Designing a minibinder against dynein light chain

The target is dynein light chain from Brassica cretica.

Target sequence: MNSTSLNDPHNNRQPRQLPPPPFQRELIIYRKNEVRNAQKKIADQNLKISVRVATEAAESAALDGKTFCIIQLDVGLDAAAVREAVSKVVEKKGMSIMMFSTDEIANKAVVCTGDQATRRH

Starting binder: GIRIMLIKVYPTEEAKEDFKKLKSIIKKAIRKGEELQGKMTFEEIVEDFLREVKENVPVKITIKN

Predicted complex (target, then binder):
Amino acid sequence: MNSTSLNDPHNNRQPRQLPPPPFQRELIIYRKNEVRNAQKKIADQNLKISVRVATEAAESAALDGKTFCIIQLDVGLDAAAVREAVSKVVEKKGMSIMMFSTDEIANKAVVCTGDQATRRH
Amino acid sequence: GIRIMLIKVYPTEEAKEDFKKLKSIIKKAIRKGEELQGKMTFEEIVEDFLREVKENVPVKITIKN
């Protein structure tokens, strides 16, 4: 039994991973770390969704004989996910793409475009 | 080289009505991409989108390259 300061006698699933917070300052730091970890997990999920959706749309557009595609995602205002998905499509498929994502609660949008630059002199 | 433009479109006031205009402009850009391949270039559609937003939506636009 982890009878350290983290645990009640009911053997909760957290006793060995998290010490009890000793001071309010340390509690604040602990809560900030939990929030940061959750935000990172959400960002990682948005990234995977954005890349998958954009790649599938670009592949479908290419099969239809299109040279660019313009699509909307559902990742809120996660600009990094949208930007990464655009970059992947341009780099890997050579297709120009414009992607939108909106936040209906905040009434805001992010837009990202990508294309291959023409040769310059 | 790859050119990427990230644009944040944040309406400043009357957000619900301005956001409806923005969504309509987004929908137009998507339809142009679906229906006007060969008649409009990608650059023309992007330019039309930016112009319509600037002209019709009181927004703060932040562009990052």
């Amino acid at each position: 039994m982890n009878s350290t300061s983290l645990n009640d006698p009911h053997n909760n699933r957290q006793p060995r991973q998290l010490p009890p917070p000793p001071f309010q300052r340390e509690l604040i730091i602990y809560r900030k770390n939990e929030v940061r970890n959750a935000q990172k997990k959400i960002a990682d999920q948005n990234l995977k969704i954005s890349v998958r959706v954009a790649t599938e749309a670009a592949e479908s557009a290419a099969l239809d004989g299109k040279t660019f595609c313009i699509i909307q995602l559902d990742v809120g205002l996660d600009a990094a996910a949208v930007r990464e998905a655009v970059s992947k499509v341009v780099e890997k498929k050579g297709m120009s793409i414009m992607m939108f994502s909106t936040d209906e609660i905040a009434n805001k949008a992010v837009v990202c475009t990508g294309d291959q630059a023409t040769r310059r002199h | 080289g790859i050119r990427i433009m990230l644009i944040k479109v944040y309406p400043t006031e009357e957000a619900k009505e301005d956001f409806k205009k923005l969504k309509s402009i987004i929908k137009k850009a998507i339809r142009k991409g679906e229906e006007l391949q060969g008649k409009m270039t990608f650059e023309e559609i992007v330019e039309d989108f930016l112009r319509e937003v600037k002209e019709n939506v009181p927004v703060k636009i932040t562009i990052k390259n």

All structures and effects are computed rather than measured, and come from comparing predicted interfaces.

In round 1, the p.Ile7Leu variant shows essentially unchanged predicted binding. Position 7 lies in the binder's first strand, and either residue makes a backbone hydrogen bond to target Val111 and packs against it. Binder Met5 gains a contact with target Thr113, to no evident benefit. The starting design remains the parent, the best design so far.

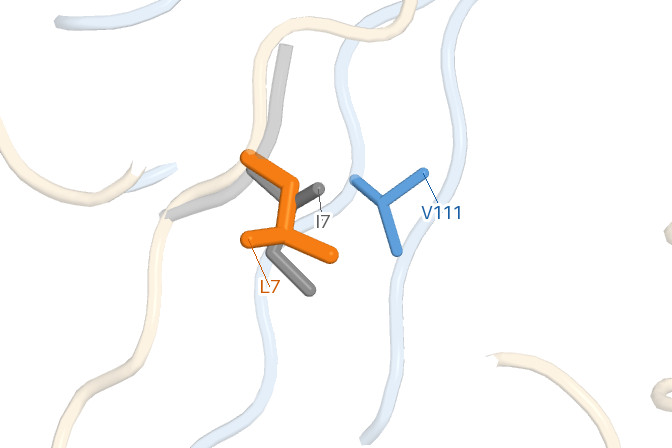
The p.Ile7Leu mutation beside target Val111, with the old side chain gray, the new one orange and the target blue. Throughout, dashed lines are the polar contacts of just the one model drawn; the description keeps to bonds found in a majority of the models.

Round 2 introduces p.Phe19Tyr, and the predicted outcome is little change. In the binder's first helix, both rings lie against target Thr102, Glu104, Asn107 and Lys108. The new hydroxyl adds hydrogen bonds to Thr102 and Glu104, but these may only repay the cost of giving up bonds to water. Phe19 stays.

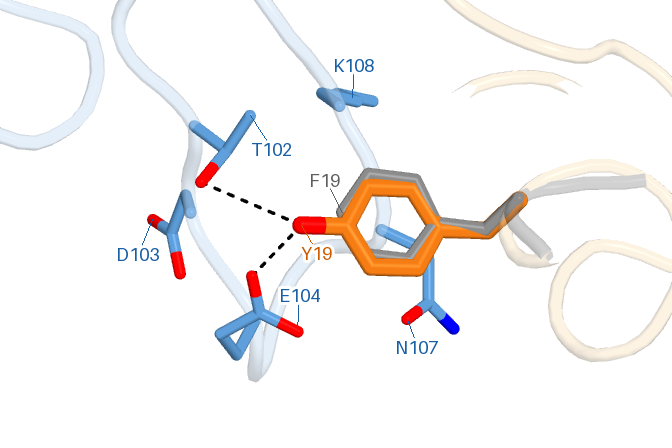
The p.Phe19Tyr mutation with target Thr102, Asp103, Glu104, Asn107 and Lys108.

In round 3, the modeled complex suggests that p.Ile30Thr + p.Thr41Leu + p.Asn65Leu loosens binding. Ile30, in the binder's first helix, touches target Ile70 and Phe100, whereas the smaller, polar threonine keeps only Ile70. The two loop positions have little target contact before or after. Lost hydrophobic packing is a plausible cause, though no mutation is isolated. All three are dropped.

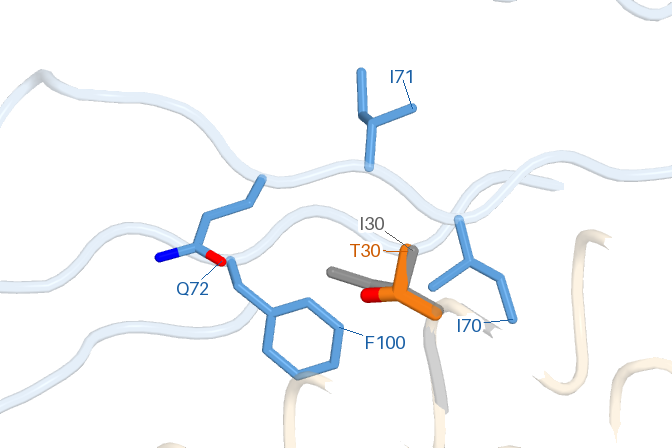
The p.Ile30Thr mutation with target Ile70, Ile71, Gln72 and Phe100.

Bearing p.Pro11Ile + p.Lys27Asp + p.Glu35Asp, the round 4 binder is predicted to bind more strongly. Pro11, in the first strand, only grazes target Asn107 and Lys108. Isoleucine has the backbone NH that proline lacks, and it forms a backbone hydrogen bond with Asn107. In the first helix, Asp27 comes into faint contact with target Gln72, while position 35 still has no lasting contact. Longer strand pairing could explain the gain, but credit belongs to the set, which becomes the parent.

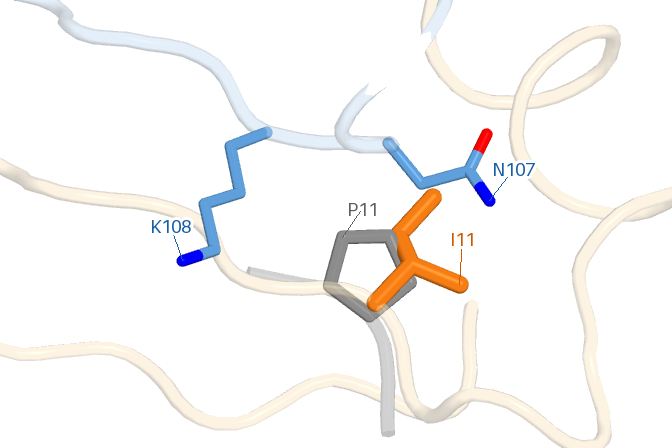
The p.Pro11Ile mutation with target Asn107 and Lys108.

For round 5, p.Ile4Leu leaves predicted binding about where it was. This strand residue rests on Arg83 and Ser87 of a target helix, and leucine also reaches Val86. Either hydrophobic shape seems adequate, and the parent keeps Ile4.

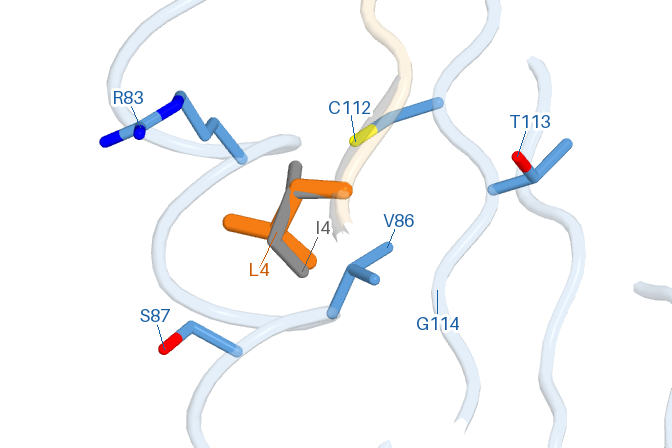
The p.Ile4Leu mutation among target Arg83, Val86, Ser87, Cys112, Thr113 and Gly114.

The p.Met40Asn variant of round 6 shows no clear change in predicted binding. Both residues merely brush target Phe68 from a binder loop. Nearby, binder Gln37 loses its packing on Phe68 and its hydrogen bonds to the backbone of target Thr67 and Phe68, apparently at little cost. Met40 is retained.

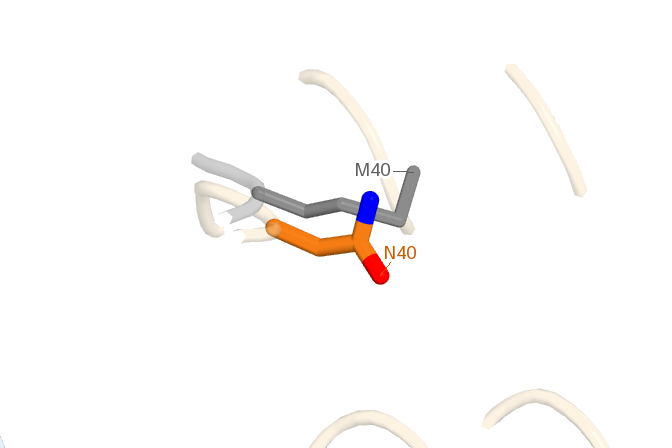
The p.Met40Asn mutation, with no target residue near enough to draw.

Round 7 makes the change p.Gln37Asn, and the computed outcome is about the same binding. Glutamine in this binder loop lies against target Lys66 and Phe68 and makes the hydrogen bonds just described. Asparagine, one carbon shorter, holds none of these contacts, which again suggests that they contribute little. The parent stands.

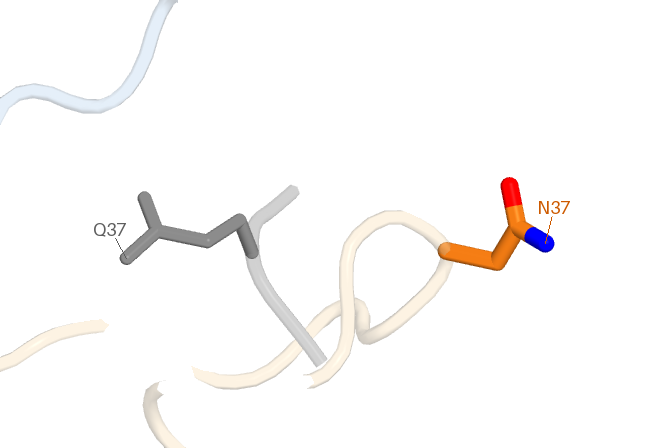
The p.Gln37Asn mutation, with the old binder laid onto the new pose and no target residue close enough to show.

In round 8, modeling suggests that p.Lys23Gln tightens binding. This residue of the first helix exchanges a salt bridge with target Glu104 for a hydrogen bond with target Gln72. Binder Ile11 now packs against target Asn107, and binder Phe19 trades target Lys108 for Asp103. Salt bridges near water are often worth little, and the gain may come from the new bond or the repacking around it. This variant becomes the parent.

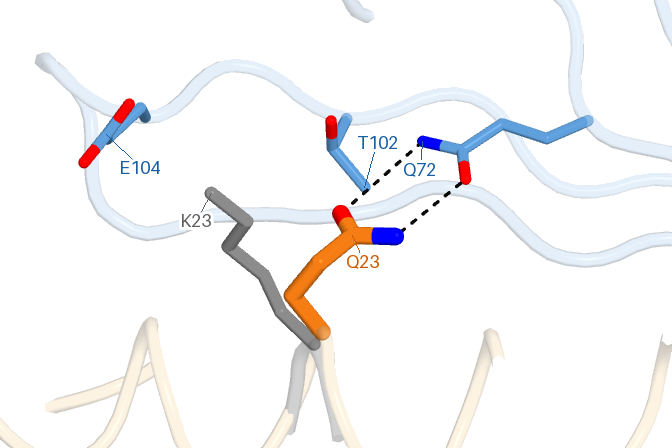
The p.Lys23Gln mutation with target Gln72, Thr102 and Glu104.

With p.Leu6Ser, the round 9 binder is expected to bind less strongly. Leu6 reaches from the first strand to Ala79 in a target helix and Cys112 in a target strand. Serine gives up both for a hydrogen bond to target Arg83, which seems a poor substitute for nonpolar packing. Leu6 stays.

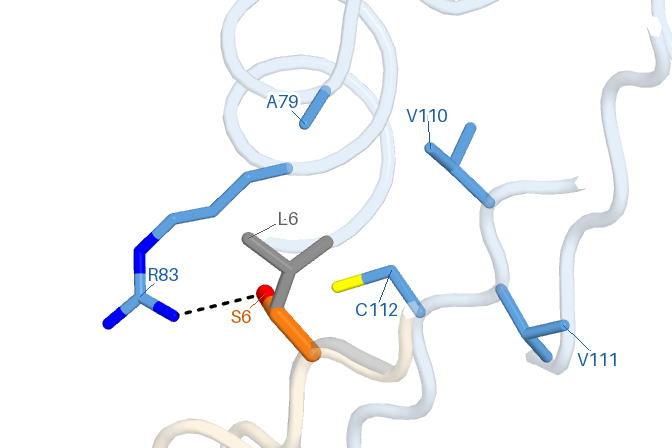
The p.Leu6Ser mutation with target Ala79, Arg83, Val110, Val111 and Cys112.

The prediction for p.Ile45Asn in round 10 is poorer binding. In the binder's second helix, both residues contact target Phe68 and Ile70, but asparagine presses a polar amide against these nonpolar groups, a likely penalty. Nearby contacts also shift: binder Gln37 loses its hydrogen bonds and its hold on target Lys66, binder Gly33 and Leu36 engage Lys66, and binder Ile30 reaches target Gln72. The mutation is discarded.

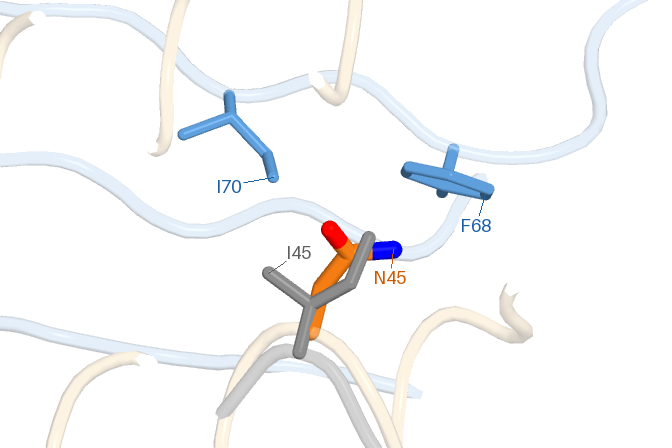
The p.Ile45Asn mutation against target Phe68 and Ile70.

In round 11, the p.Tyr10Phe variant shows much the same predicted binding. Either ring extends from the first strand to lie on target Lys108, so the hydroxyl appears dispensable. The parent keeps Tyr10.

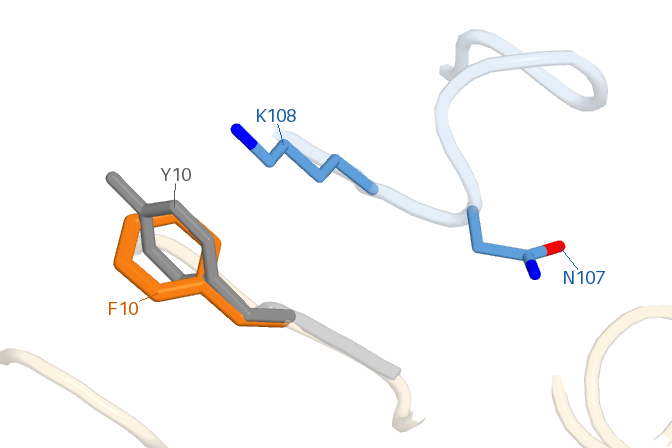
The p.Tyr10Phe mutation beside target Asn107 and Lys108.

Round 12 brings p.Ile45Met, and the predicted result is no real change. Methionine preserves the contacts with target Phe68 and Ile70, although binder Phe49 loses touch with target Met98. Set beside asparagine, this suggests that nonpolar character matters more here than exact shape. Ile45 is kept.

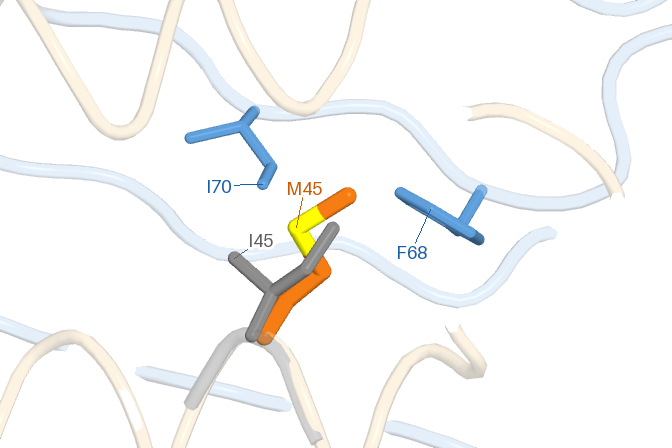
The p.Ile45Met mutation against target Phe68 and Ile70.

The modeled complex in round 13 suggests that p.Val9Met hardly alters binding. This strand position keeps its backbone hydrogen bond to target Ala109, and the longer side chain additionally reaches target Val111. The extra contact brings no clear gain, so Val9 remains.

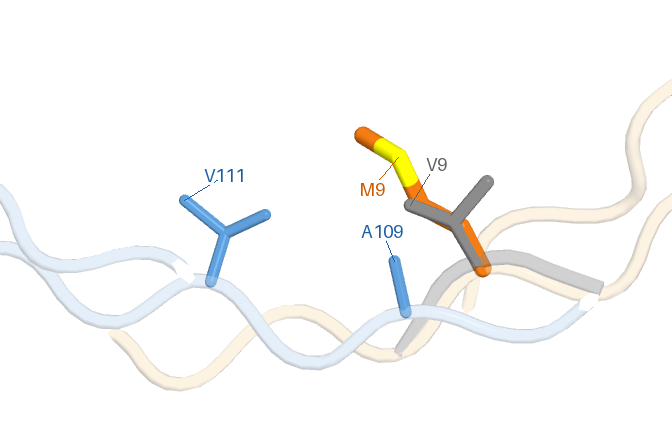
The p.Val9Met mutation with target Ala109 and Val111.

Carrying p.Leu6Ala, the round 14 binder is predicted to bind far less strongly. Leucine's packing on target Ala79 and Cys112 gives way to glancing contacts with Arg83, Val111 and Cys112. Both small replacements probably leave this space underfilled, and serine's hydrogen bond may have softened its loss. The parent retains Leu6.

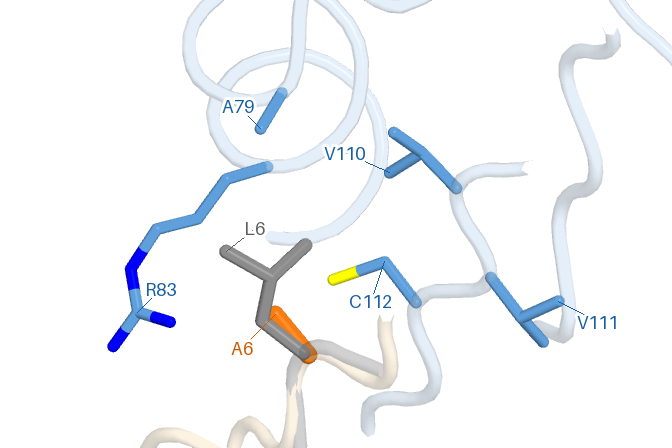
The p.Leu6Ala mutation with target Ala79, Arg83, Val110, Val111 and Cys112.

In round 15, p.Phe19His + p.Gln23Trp + p.Phe49Trp leaves predicted binding roughly unaffected. Binder position 19 leaves target Thr102, Asp103 and Glu104 for Asn107. Trp23 gives up the hydrogen bond to target Gln72 and covers Thr102, Glu104 and Asn107, much of Phe19's former ground. In the second helix, Trp49 keeps phenylalanine's contacts with target Met98, Phe100 and Val111, while binder Ile30 loses target Ile71. Gains and losses may cancel, but they cannot be separated. None of the three is adopted.

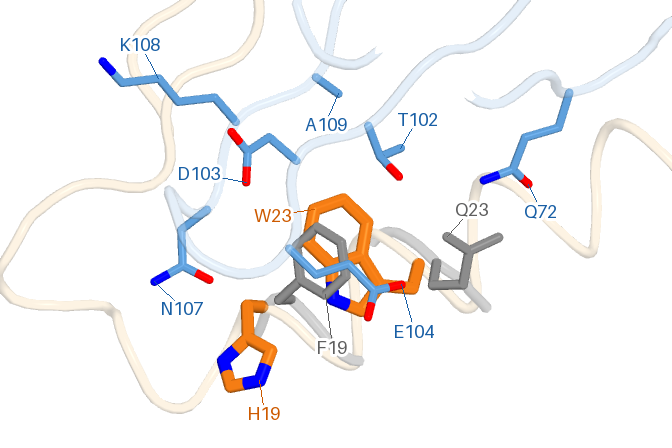
The p.Gln23Trp and p.Phe19His mutations with target Gln72, Thr102, Asp103, Glu104, Asn107, Lys108 and Ala109.

The p.Ile7Val variant in round 16 shows nearly unchanged predicted binding. Valine loses the side-chain packing on target Val111 but keeps the backbone hydrogen bond. Together with the leucine result, this suggests some freedom of size among nonpolar residues here. Ile7 stays.

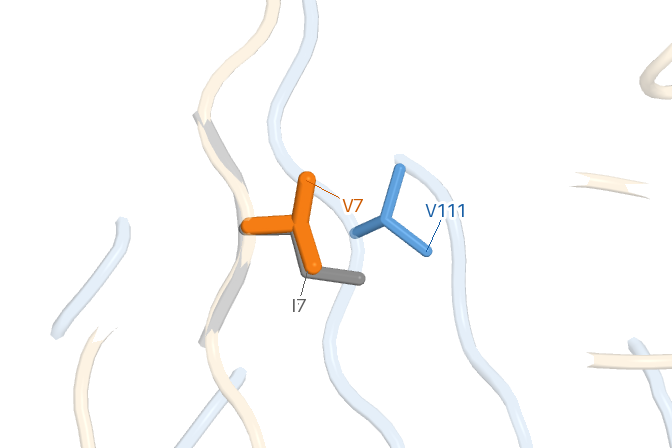
The p.Ile7Val mutation beside target Val111.

Round 17 applies p.Ile7Asp + p.Lys16Thr + p.Thr41Ile, and the predicted outcome is a large decline. In the parent, Ile7 pairs with and packs on target Val111, while loop residues Lys16 and Thr41 only skim target Asn107 and Phe68, respectively. The variant cannot be placed reliably on the target, so its contacts are unknown. Aspartate is the natural suspect, being charged and poorly suited to strands, but it is not tested alone. The set is rejected.

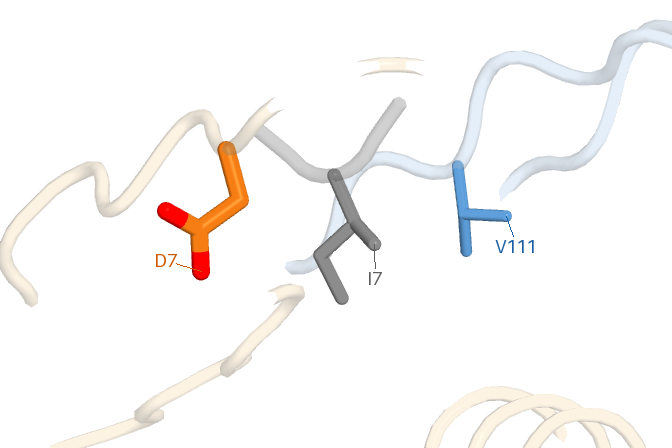
The p.Ile7Asp mutation near target Val111, with the variant laid onto the parent's pose.

In round 18, the model suggests that p.Glu14Pro strengthens binding. Glu14, in the loop after the binder's first strand, has no persistent target contact, whereas proline packs against target Asn107. Its ring may also stiffen the loop, lowering the cost of settling onto the target. The mutation is kept.

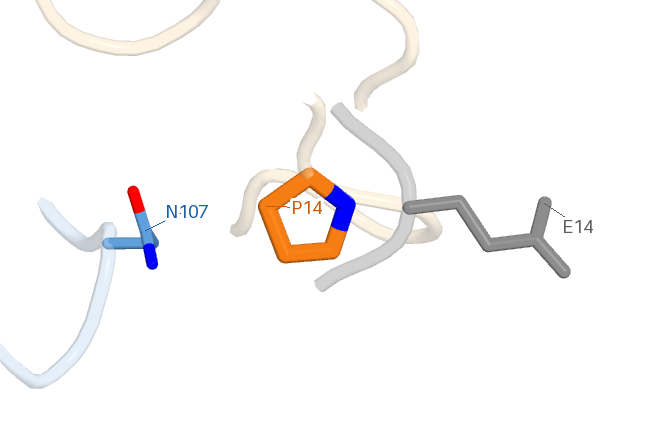
The p.Glu14Pro mutation beside target Asn107.

The best design overall thus carries p.Pro11Ile + p.Glu14Pro + p.Lys23Gln + p.Lys27Asp + p.Glu35Asp. Its modeled interface is confident, and it is predicted to bind far better than the starting design.

Final binder: GIRIMLIKVYITEPAKEDFKKLQSIIDKAIRKGEDLQGKMTFEEIVEDFLREVKENVPVKITIKN

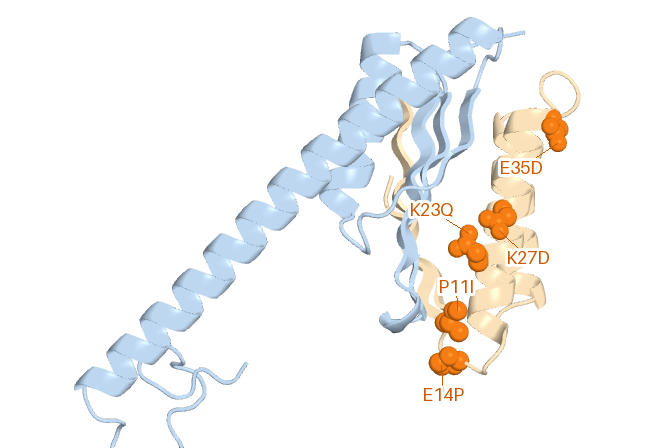
The whole final complex, with the target pale blue, the binder pale orange and side chains that differ from the start as orange spheres.

For this target, the predictions favor a binder strand that pairs through its backbone with target residues from Ala117 to Asn107. Along it, binder position 6 needs a bulky hydrophobic residue such as leucine against target Ala79 and Cys112, while positions 4, 7 and 9 accept some nonpolar variation. Near target Asn107, the favored arrangement has a backbone donor at binder position 11, though this was only tested in combination, and proline at 14. Glutamine is preferred to lysine at binder position 23, facing target Gln72.

The predictions also favor helices that cover target Phe68, Ile70, Met98 and Phe100 with hydrophobic side chains: isoleucine or methionine at binder position 45, probably isoleucine at 30, an aromatic ring at 49, and the untested Ile26, Phe42 and Val46. They disfavor small residues at 6, a polar amide at 45 and, less certainly, threonine at 30 or a charge at 7. Hydrogen bonds from the side chains at binder positions 19 and 37 appear to add little.